# Nanobody design against a DUF3006 domain-containing protein

The site on this DUF3006 domain-containing protein from Bacillota posed a problem of mixed chemistry. Its strands set acidic side chains among aliphatic ones, while a helical stretch near the C-terminus interleaved basic and hydrophobic residues. A binder, here a nanobody, had to cover nonpolar surface without burying charges unpartnered. All structures and binding outcomes described here were computed predictions, with nothing measured in an experiment.

Target sequence: MLIIVDRFEGDYAVLLEENQTRDVPKQALAADIREGDVVFPDTDGIWKKDTAATEKRKSQIAKKMDALWE

Starting nanobody: ELQLVESGGGLVQAGGSLTVSCAASGRRLSNYIMGWSRQAPGKERELVAGIYTPDFTIYADTVKGRFTISRDNAKNTLYLQMNSLKPEDTAMYYCAALELIGPNRDKRYWGQGTQVTVSG

Co-folded model of the target and the binder:
């Protein structure tokens, strides 16, 4: 299951997994994480960007962008 | 269910500018690609612009350099800034969204449209 950064609100990031969200303090996320990134909780307690999953998701989204007009 | 409501349409003179907005009722907006389409009388609906993140946008060739799409997930709002408007831009502008994951994956959502009319 992919965990995705939905948005930032105040001192928290809102993460999305399937149909559910959770709030994570911003200081618990690596500094390079932005909205839309795929993330995972590393063993040090800090959420990290999954770069490969993020790029794979962007590629899938690019294909779906062409279908938006139907 | 995600609901989309457009606003900001109106009458504008050629060369002018207008911003249309789309209010999205929902959460988890990163689960959606969003965009704008338009349909003029007697013509097929066409893509205007699409967005996932600020770094991931697409535009129809006919609007590149004149229109800018943006979204603010914290405000649940999608924007289309239209500059250097031409009579050919006259159309009903529709907000659209495509759901990316979950039981409603690939479901599309449409607003009711907001009319933009460019005179001159």
């Amino acid at each position: 299951m992919l965990i995705i950064v939905d948005r930032f609100e105040g001192d928290y990031a809102v993460l999305l997994e399937e149909n559910q969200t959770r709030d994570v303090p911003k200081q618990a996320l690596a500094a390079d994480i932005r909205e839309g990134d795929v993330v995972f909780p590393d063993t040090d307690g800090i959420w990290k960007k999954d770069t490969a999953a993020t790029e794979k998701r962007k590629s899938q989204i690019a294909k779906k962008m062409d279908a938006l007009w139907e | 269910e995600l609901q989309l409501v457009e606003s900001g349409g109106g009458l504008v003179q050629a060369g002018g500018s207008l911003t249309v907005s789309c209010a999205a009722s929902g959460r988890r907006l990163s689960n959606y690609i969003m965009g704008w389409s338009r349909q003029a009388p007697g013509k097929e609906r066409e893509l205007v612009a699409g967005i996932y993140t600020p770094d991931f946008t697409i535009y129809a060739d006919t609007v590149k350099g004149r229109f800018t799409i943006s979204r603010d997930n914290a405000k649940n709002t999608l924007y289309l800034q239209m500059n250097s408007l031409k009579p050919e831009d006259t159309a009903m502008y529709y907000c659209a969204a495509l759901e990316l994951i979950g039981p409603n994956r690939d479901k599309r959502y449409w607003g009711q449209g907001t009319q933009v009319t460019v005179s001159g």

Residues are numbered sequentially along each chain, without an antibody numbering scheme. Every edit was made to the nanobody, and each trial was built on and compared with the running best.

Trial 1. S30D changed a CDR1 serine that hydrogen-bonded to target Asp6 and, through its backbone, to target Asp6 and Arg57. The variant scored above the start and became the running best. The new aspartate only grazed Asp6, but binder Asn31 gained a hydrogen bond to target Arg57, and binder Thr53 met target Glu35. The benefit may have come from these neighbouring adjustments.

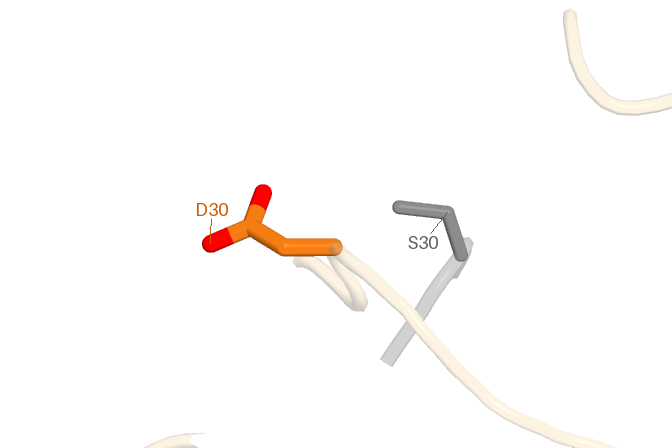
S30D with the old binder laid onto the new pose, the old side chain gray and the new orange; target residues, blue in close-ups, are too distant to appear here. These views use one predicted model apiece and draw its polar contacts as dashes; only those that persist from model to model count as bonds in the text.

Trial 2. F56G removed a CDR2 ring that lay against Lys58, Ile61, Ala62 and Met65 of the target. The edit was predicted to diminish binding greatly and was dropped. No reliable pose emerged. Glycine probably left the hydrophobic face of the helix uncovered, and may also have loosened the loop.

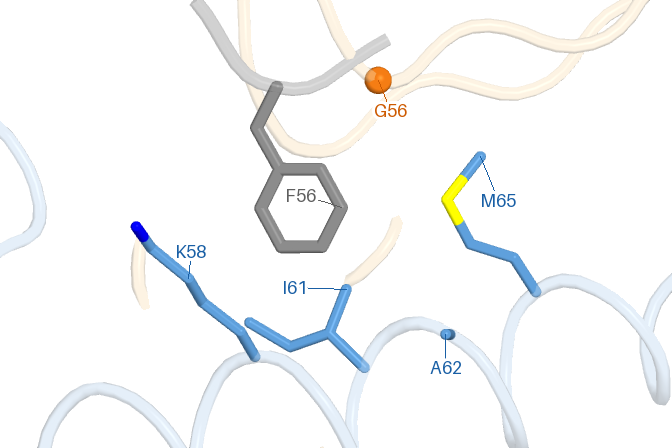
F56G beside target Lys58, Ile61, Ala62 and Met65.

Trial 3. D55Y, F56Y and G102L came together. Binder Phe56 covered the target helix, while Asp55 in CDR2 and Gly102 in CDR3 only brushed target Arg34 and Asn19, respectively. The combination scored far below the running best and was discarded. It could not be placed with confidence, so contacts did not reveal which of the larger side chains mattered.

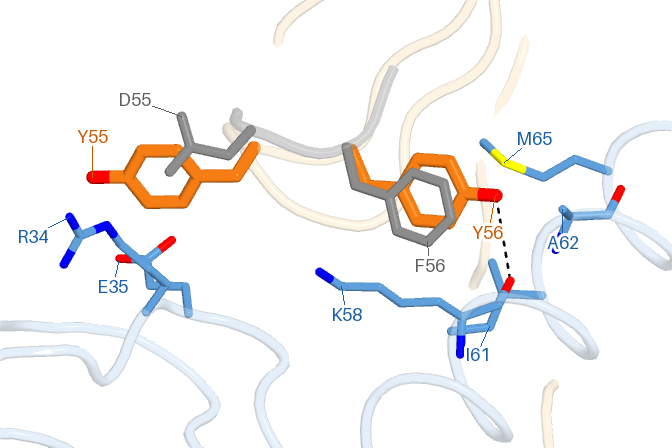
F56Y and D55Y with target Arg34, Glu35, Lys58, Ile61, Ala62 and Met65.

Trial 4. F56L, I58K and R108K altered the same ring, an isoleucine resting on target Met65, and an arginine that touched target Leu68 and bonded to the backbone of target Ala67 and Glu70. This was a poorer predicted binder and was not kept. Binder Leu56 no longer reached Met65, binder Lys58 traded Met65 for a salt bridge with target Asp66, and binder Lys108 held only the Ala67 bond. The new charge pair apparently did not repay the lost packing.

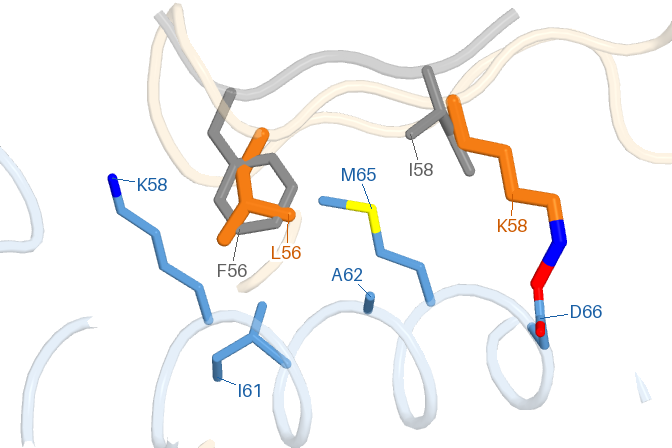
F56L and I58K near target Lys58, Ile61, Ala62, Met65 and Asp66.

Trial 5. N31I and T53N replaced an asparagine that hydrogen-bonded to target Asp6 and Arg57 and touched target Leu16, and a threonine lying against target Glu35. The pair scored below the running best and was set aside. Without a dependable pose, the loss could not be assigned to either edit.

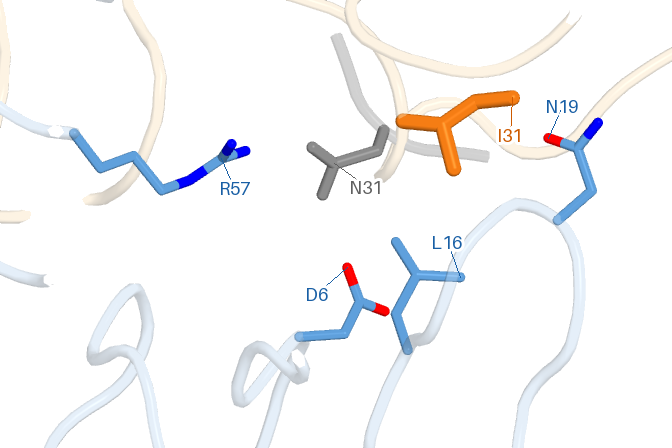
N31I among target Asp6, Leu16, Asn19 and Arg57.

Trial 6. I33D put an acid in place of a CDR1 isoleucine that contacted target Ile61, Lys64 and Met65. A far poorer predicted binder resulted, and the running best stood. No pose was convincing. A short, charged side chain would probably give up nonpolar contact and be costly to strip of water here, even with a lysine nearby.

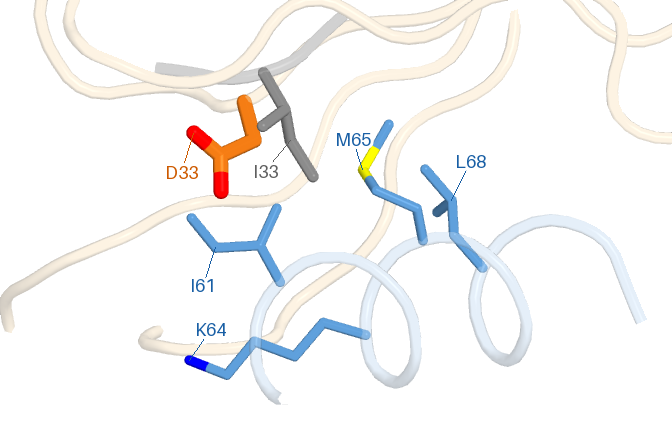
I33D facing target Ile61, Lys64, Met65 and Leu68.

Trial 7. I33V, I51L and R108P changed that same isoleucine, a CDR2 residue that skimmed target Met65, and the arginine holding the target's C-terminal tail. Together they were predicted to diminish binding sharply, and none was kept. The complex had no trustworthy pose. Valine's shorter reach or proline's backbone constraint could have contributed, but neither was isolated.

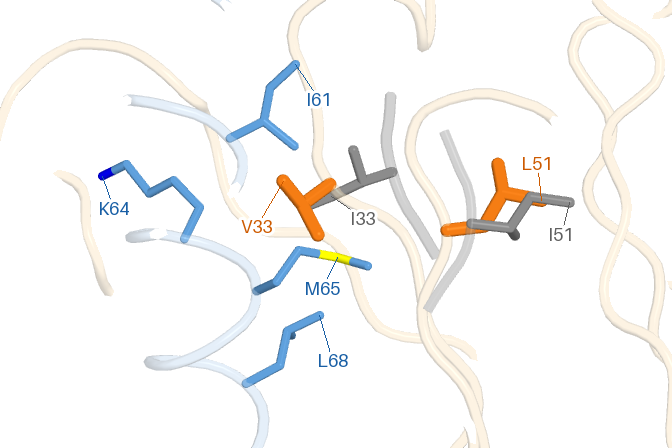
I33V and I51L with target Ile61, Lys64, Met65 and Leu68.

Trial 8. N31I, E99L and G102S spanned CDR1 and CDR3. The asparagine bonded to target Asp6 and Arg57, the glutamate had no stable partner, and the glycine grazed target Asn19. The variant scored far above the running best, and all three edits were carried forward. Binder Ile31 settled against target Ile4 and Asp6, with a backbone hydrogen bond to the latter, and binder Leu99 covered target Leu16. Binder Ser102 hardly reached target Leu2. Elsewhere, binder Arg27 gained hydrogen bonds to target Asn19, while CDR2 released target Glu35, Gly36 and Arg57. Nonpolar cover for the strands was a plausible cause, although the contrast with trial 5 suggested that the value of N31I depended on its companions.

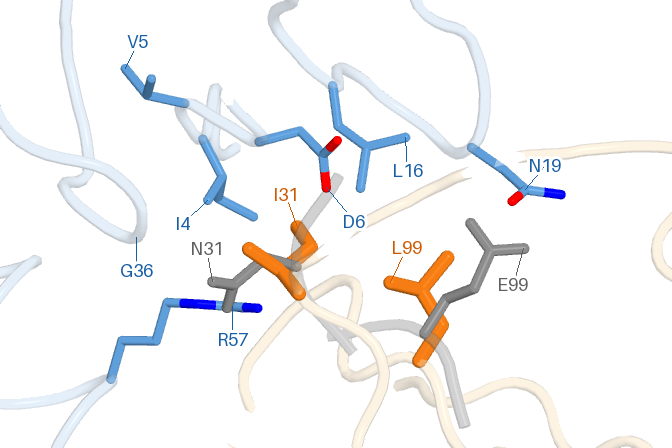
N31I and E99L, the old binder laid onto the new pose, with target Ile4, Asp6, Leu16, Asn19 and Arg57.

Trial 9. L29F and D106E enlarged a CDR1 leucine resting on target Asp6 and a CDR3 aspartate paired with target Lys64. This much poorer predicted binder was discarded. Binder Glu106 kept the salt bridge, but binder Phe29 had no lasting contact, and binder Arg27 lost part of its hold on target Asn19. The contacts pointed toward a disturbed CDR1.

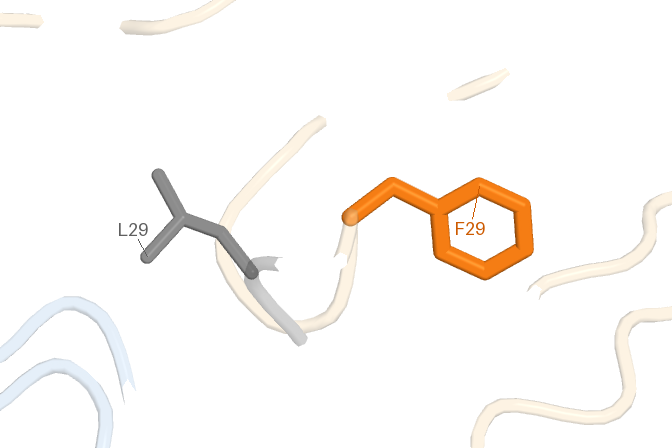
L29F with the old binder laid onto the new pose and no target residue near enough to draw.

Trial 10. L100R replaced a CDR3 leucine that lay on target Gln60 and Ile61 and made a backbone hydrogen bond to target Arg57. It scored far below the running best and was dropped. The arginine found no steady partner, and binder Arg27 let go of target Asn19, although a few contacts formed elsewhere. Leucine's fit against the helix was probably important, and a positive charge may also have suited this basic stretch poorly.

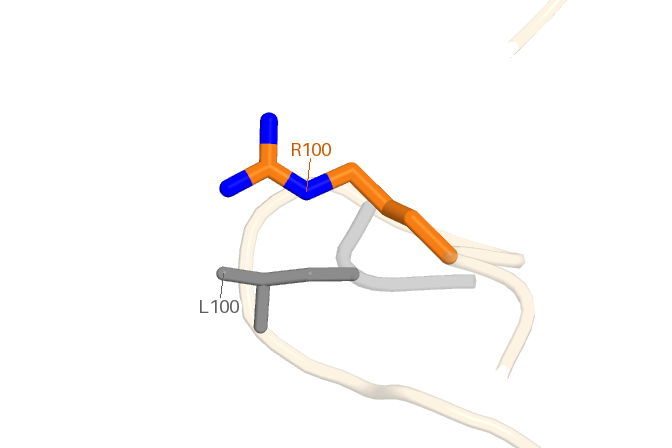
L100R with the old binder laid onto the new pose and no target residue within drawing range.

Trial 11. L29F was tried alone, again replacing the leucine on target Asp6. The edit was predicted to diminish binding strongly and was not retained. The ring made no stable contact, binder Asp30 lost its backbone bond to Asp6, and binder Arg27 loosened from target Asn19. This edit was thus enough to account for trial 9, probably because the bulkier ring disrupted the seating of CDR1.

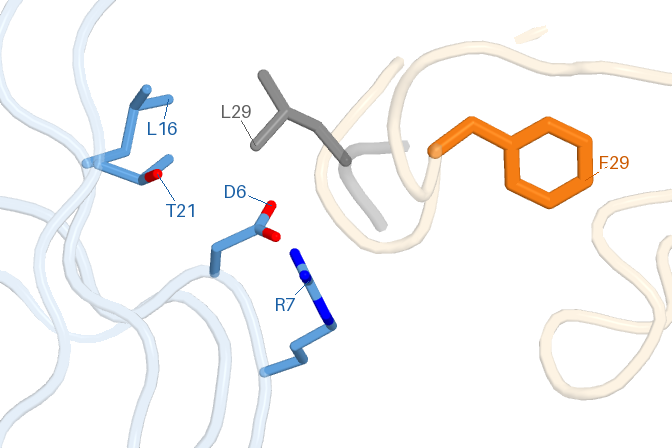
L29F near target Asp6, Arg7, Leu16 and Thr21.

Trial 12. I31V, I58T and L99I reshaped side chains that touched, in turn, target Ile4 and Asp6, target Met65, and target Leu16. The result was a far poorer predicted binder, leaving the running best unchanged. Binder Val31 kept Asp6 but lost Ile4, binder Thr58 still met Met65, and binder Ile99 only skimmed Leu16 and target Asn19. Length and branching seemed to matter over the strands, though the edits were not separated.

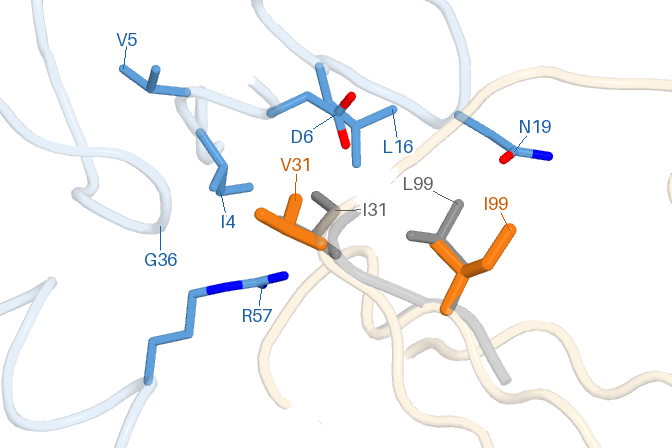
I31V and L99I with target Ile4, Asp6, Leu16 and Asn19.

Trial 13. L29F and R108K changed the leucine on target Asp6 and an arginine that now sat near the like charge of target Lys64. The pair scored far below the running best and was rejected. Binder Phe29 again lacked a steady contact, binder Lys108 brushed target Leu68, and binder Arg28 lost its backbone bond to target Arg7. The lysine evidently could not offset L29F.

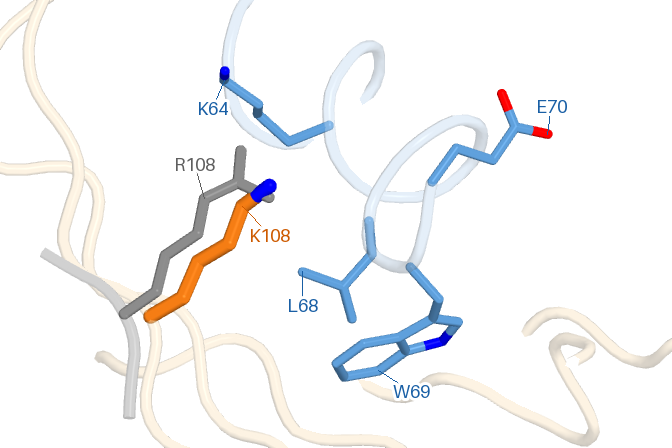
R108K beside target Lys64, Leu68, Trp69 and Glu70.

Trial 14. Y32M and D106E replaced a CDR1 tyrosine with no consistent target contact and the aspartate paired with target Lys64. They were predicted to boost binding, and both entered the running best. Binder Met32 likewise had no steady partner, binder Glu106 preserved the salt bridge, and binder Arg27 lost its packing against target Asn19. The contacts did not explain the gain.

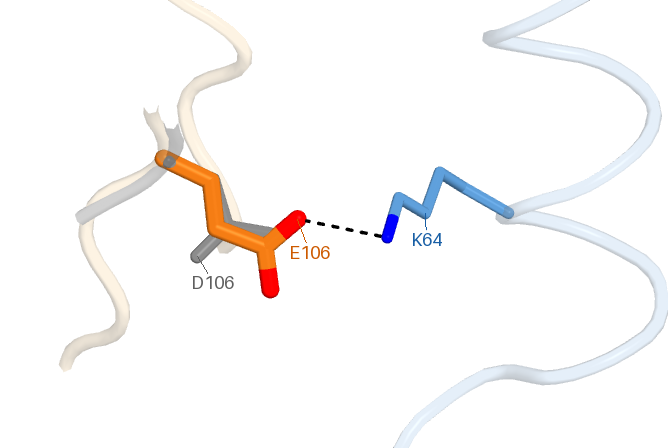
D106E with target Lys64.

Trial 15. F56M and E106L exchanged the ring, now on target Ala62 and Met65, and the glutamate paired with target Lys64. The variant scored far below the running best and went no further. Binder Met56 kept both contacts, but binder Leu106 had none that lasted, and CDR1 lost hydrogen bonds to target Asn19 and Arg7. The missing salt bridge was a likely contributor, though loss of the ring could also have mattered.

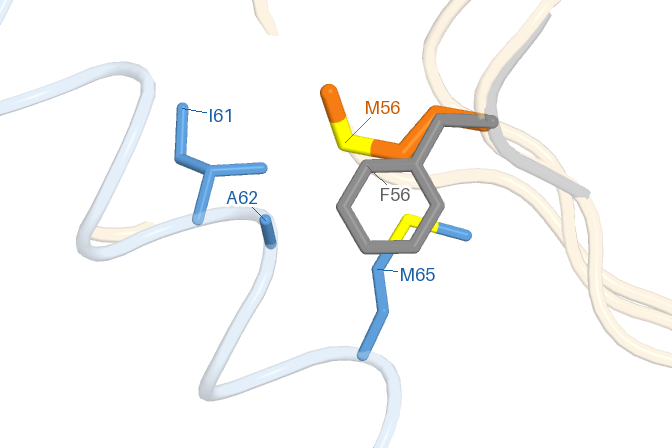
F56M, the old binder laid onto the new pose, with target Ile61, Ala62 and Met65.

Trial 16. R27K and A97I changed a CDR1 arginine bonded to both the side chain and backbone of target Asn19, and a CDR3 alanine without a regular target contact. They were predicted to diminish binding greatly and were dropped. Binder Lys27 kept only the backbone bond, binder Ile97 gained no partner, and binder Leu99 left target Leu16. Lysine may have lacked arginine's spread of hydrogen-bond donors, or the added bulk may have shifted CDR3.

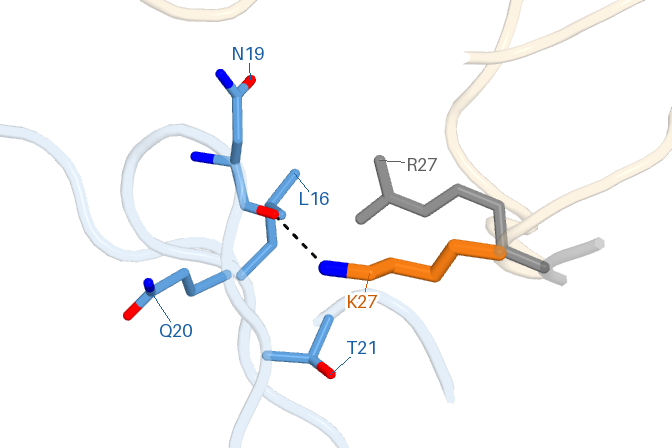
R27K near target Leu16, Asn19, Gln20 and Thr21.

Trial 17. I31Y replaced the isoleucine nestled against target Ile4, Asp6 and Leu16. It gave a much poorer predicted binder and was not kept. The tyrosine retained the backbone bond and packing with Asp6, but lay against target Glu35 and Gly36 instead of Ile4 and Leu16. The ring was probably too large for the aliphatic patch.

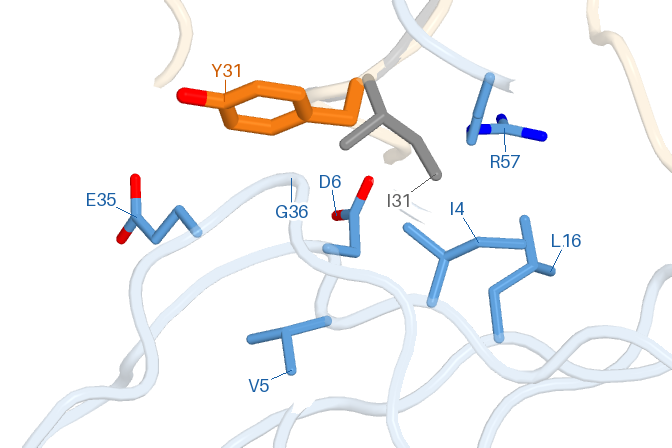
I31Y among target Ile4, Asp6, Leu16, Glu35 and Gly36.

Trial 18. L29V, L100Y and R105P altered the leucine on target Asp6, the leucine on target Gln60 and Ile61, and a CDR3 arginine salt-bridged to target Glu18. The set scored far below the running best and was discarded. No credible pose was found. Proline could not form the salt bridge, and both leucine sites changed shape, but the share of each edit remained unknown.

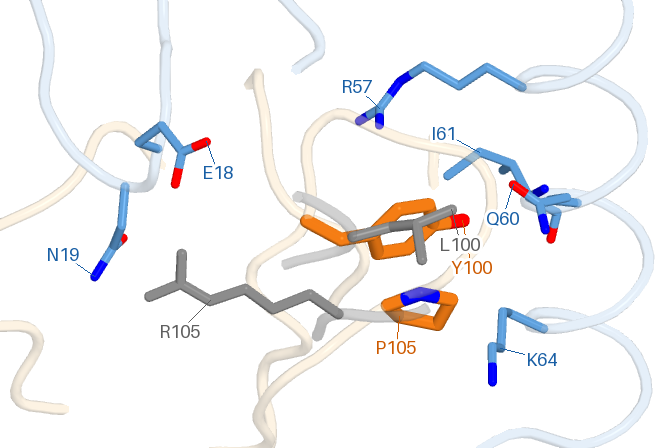
L100Y and R105P, the variant laid onto the earlier design's pose, with target Glu18, Asn19, Arg57, Gln60, Ile61 and Lys64.

Trial 19. D30S and S102G restored two starting residues. The aspartate touched target Arg7 and made a backbone bond to target Asp6, close to the like charges of Asp6 and target Glu35; the serine grazed target Leu2. The reversion scored below the running best and was not adopted. Binder Ser30 kept the backbone bond but not the Arg7 contact, binder Gly102 stayed marginal, and binder Ile31 lost target Leu16. Lost packing may have outweighed any relief from charge repulsion.

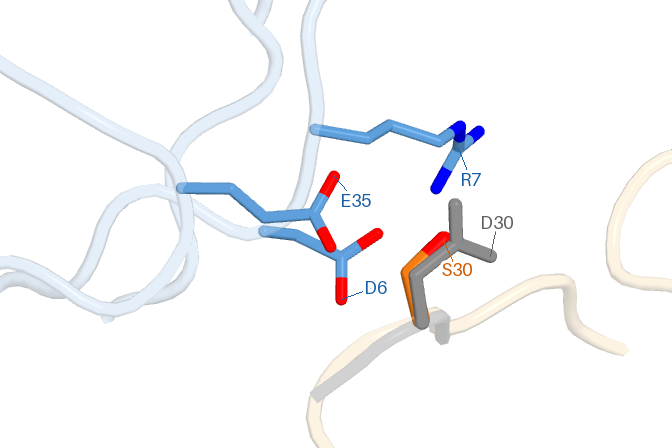
D30S beside target Asp6, Arg7 and Glu35.

The overall best design came from trial 14 and carried S30D, N31I, Y32M, E99L, G102S and D106E. It scored far above the start, and its interface was predicted with confidence.

Final nanobody: ELQLVESGGGLVQAGGSLTVSCAASGRRLDIMIMGWSRQAPGKERELVAGIYTPDFTIYADTVKGRFTISRDNAKNTLYLQMNSLKPEDTAMYYCAALLLISPNREKRYWGQGTQVTVSG

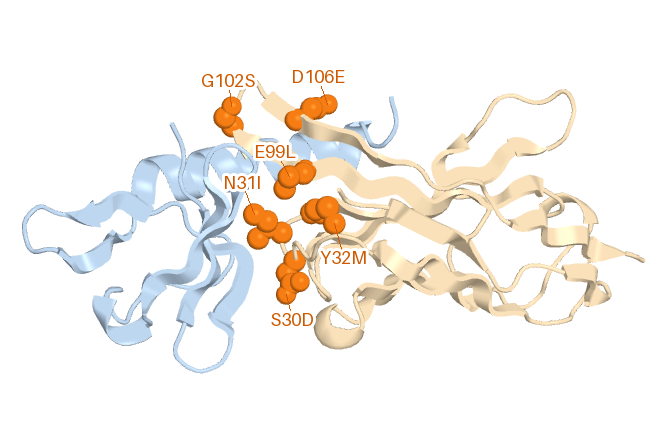
The whole final complex, with the target pale blue, the binder pale orange and side chains that differ from the start as orange spheres.

On the target's strands, the predictions favored aliphatic side chains of particular shapes: binder Ile31 over target Ile4 and Leu16, binder Leu99 on target Leu16, and binder Leu29 against target Asp6. Aromatic replacements at binder positions 29 and 31 were each strongly disfavored alone, while shorter or differently branched residues fared poorly in combinations. Backbone hydrogen bonds from CDR1 to target Asp6 and Arg7 accompanied this packing, and aspartate was preferred to serine at binder position 30 despite the nearby acids.

On the helix, the predictions favored hydrophobic cover of target Ile61, Ala62 and Met65 by binder Ile33, Phe56 and Leu100, supported by binder Tyr52 and Ile58. Aspartate at 33, glycine at 56 and arginine at 100 were the clearest things to avoid. Binder Leu47, Ala96 and Trp110 met target Trp69 in the tail, but were never varied.

Around these patches, the favored design paired binder Arg27 with target Asn19, binder Arg28 with target Glu9, binder Arg105 with target Glu18, and an acid at binder position 106 with target Lys64. No single edit isolated these pairs, so their individual worth was less certain. Overall, the predictions favored closely fitted nonpolar side chains on both strands and helix, with complementary polar partners around them.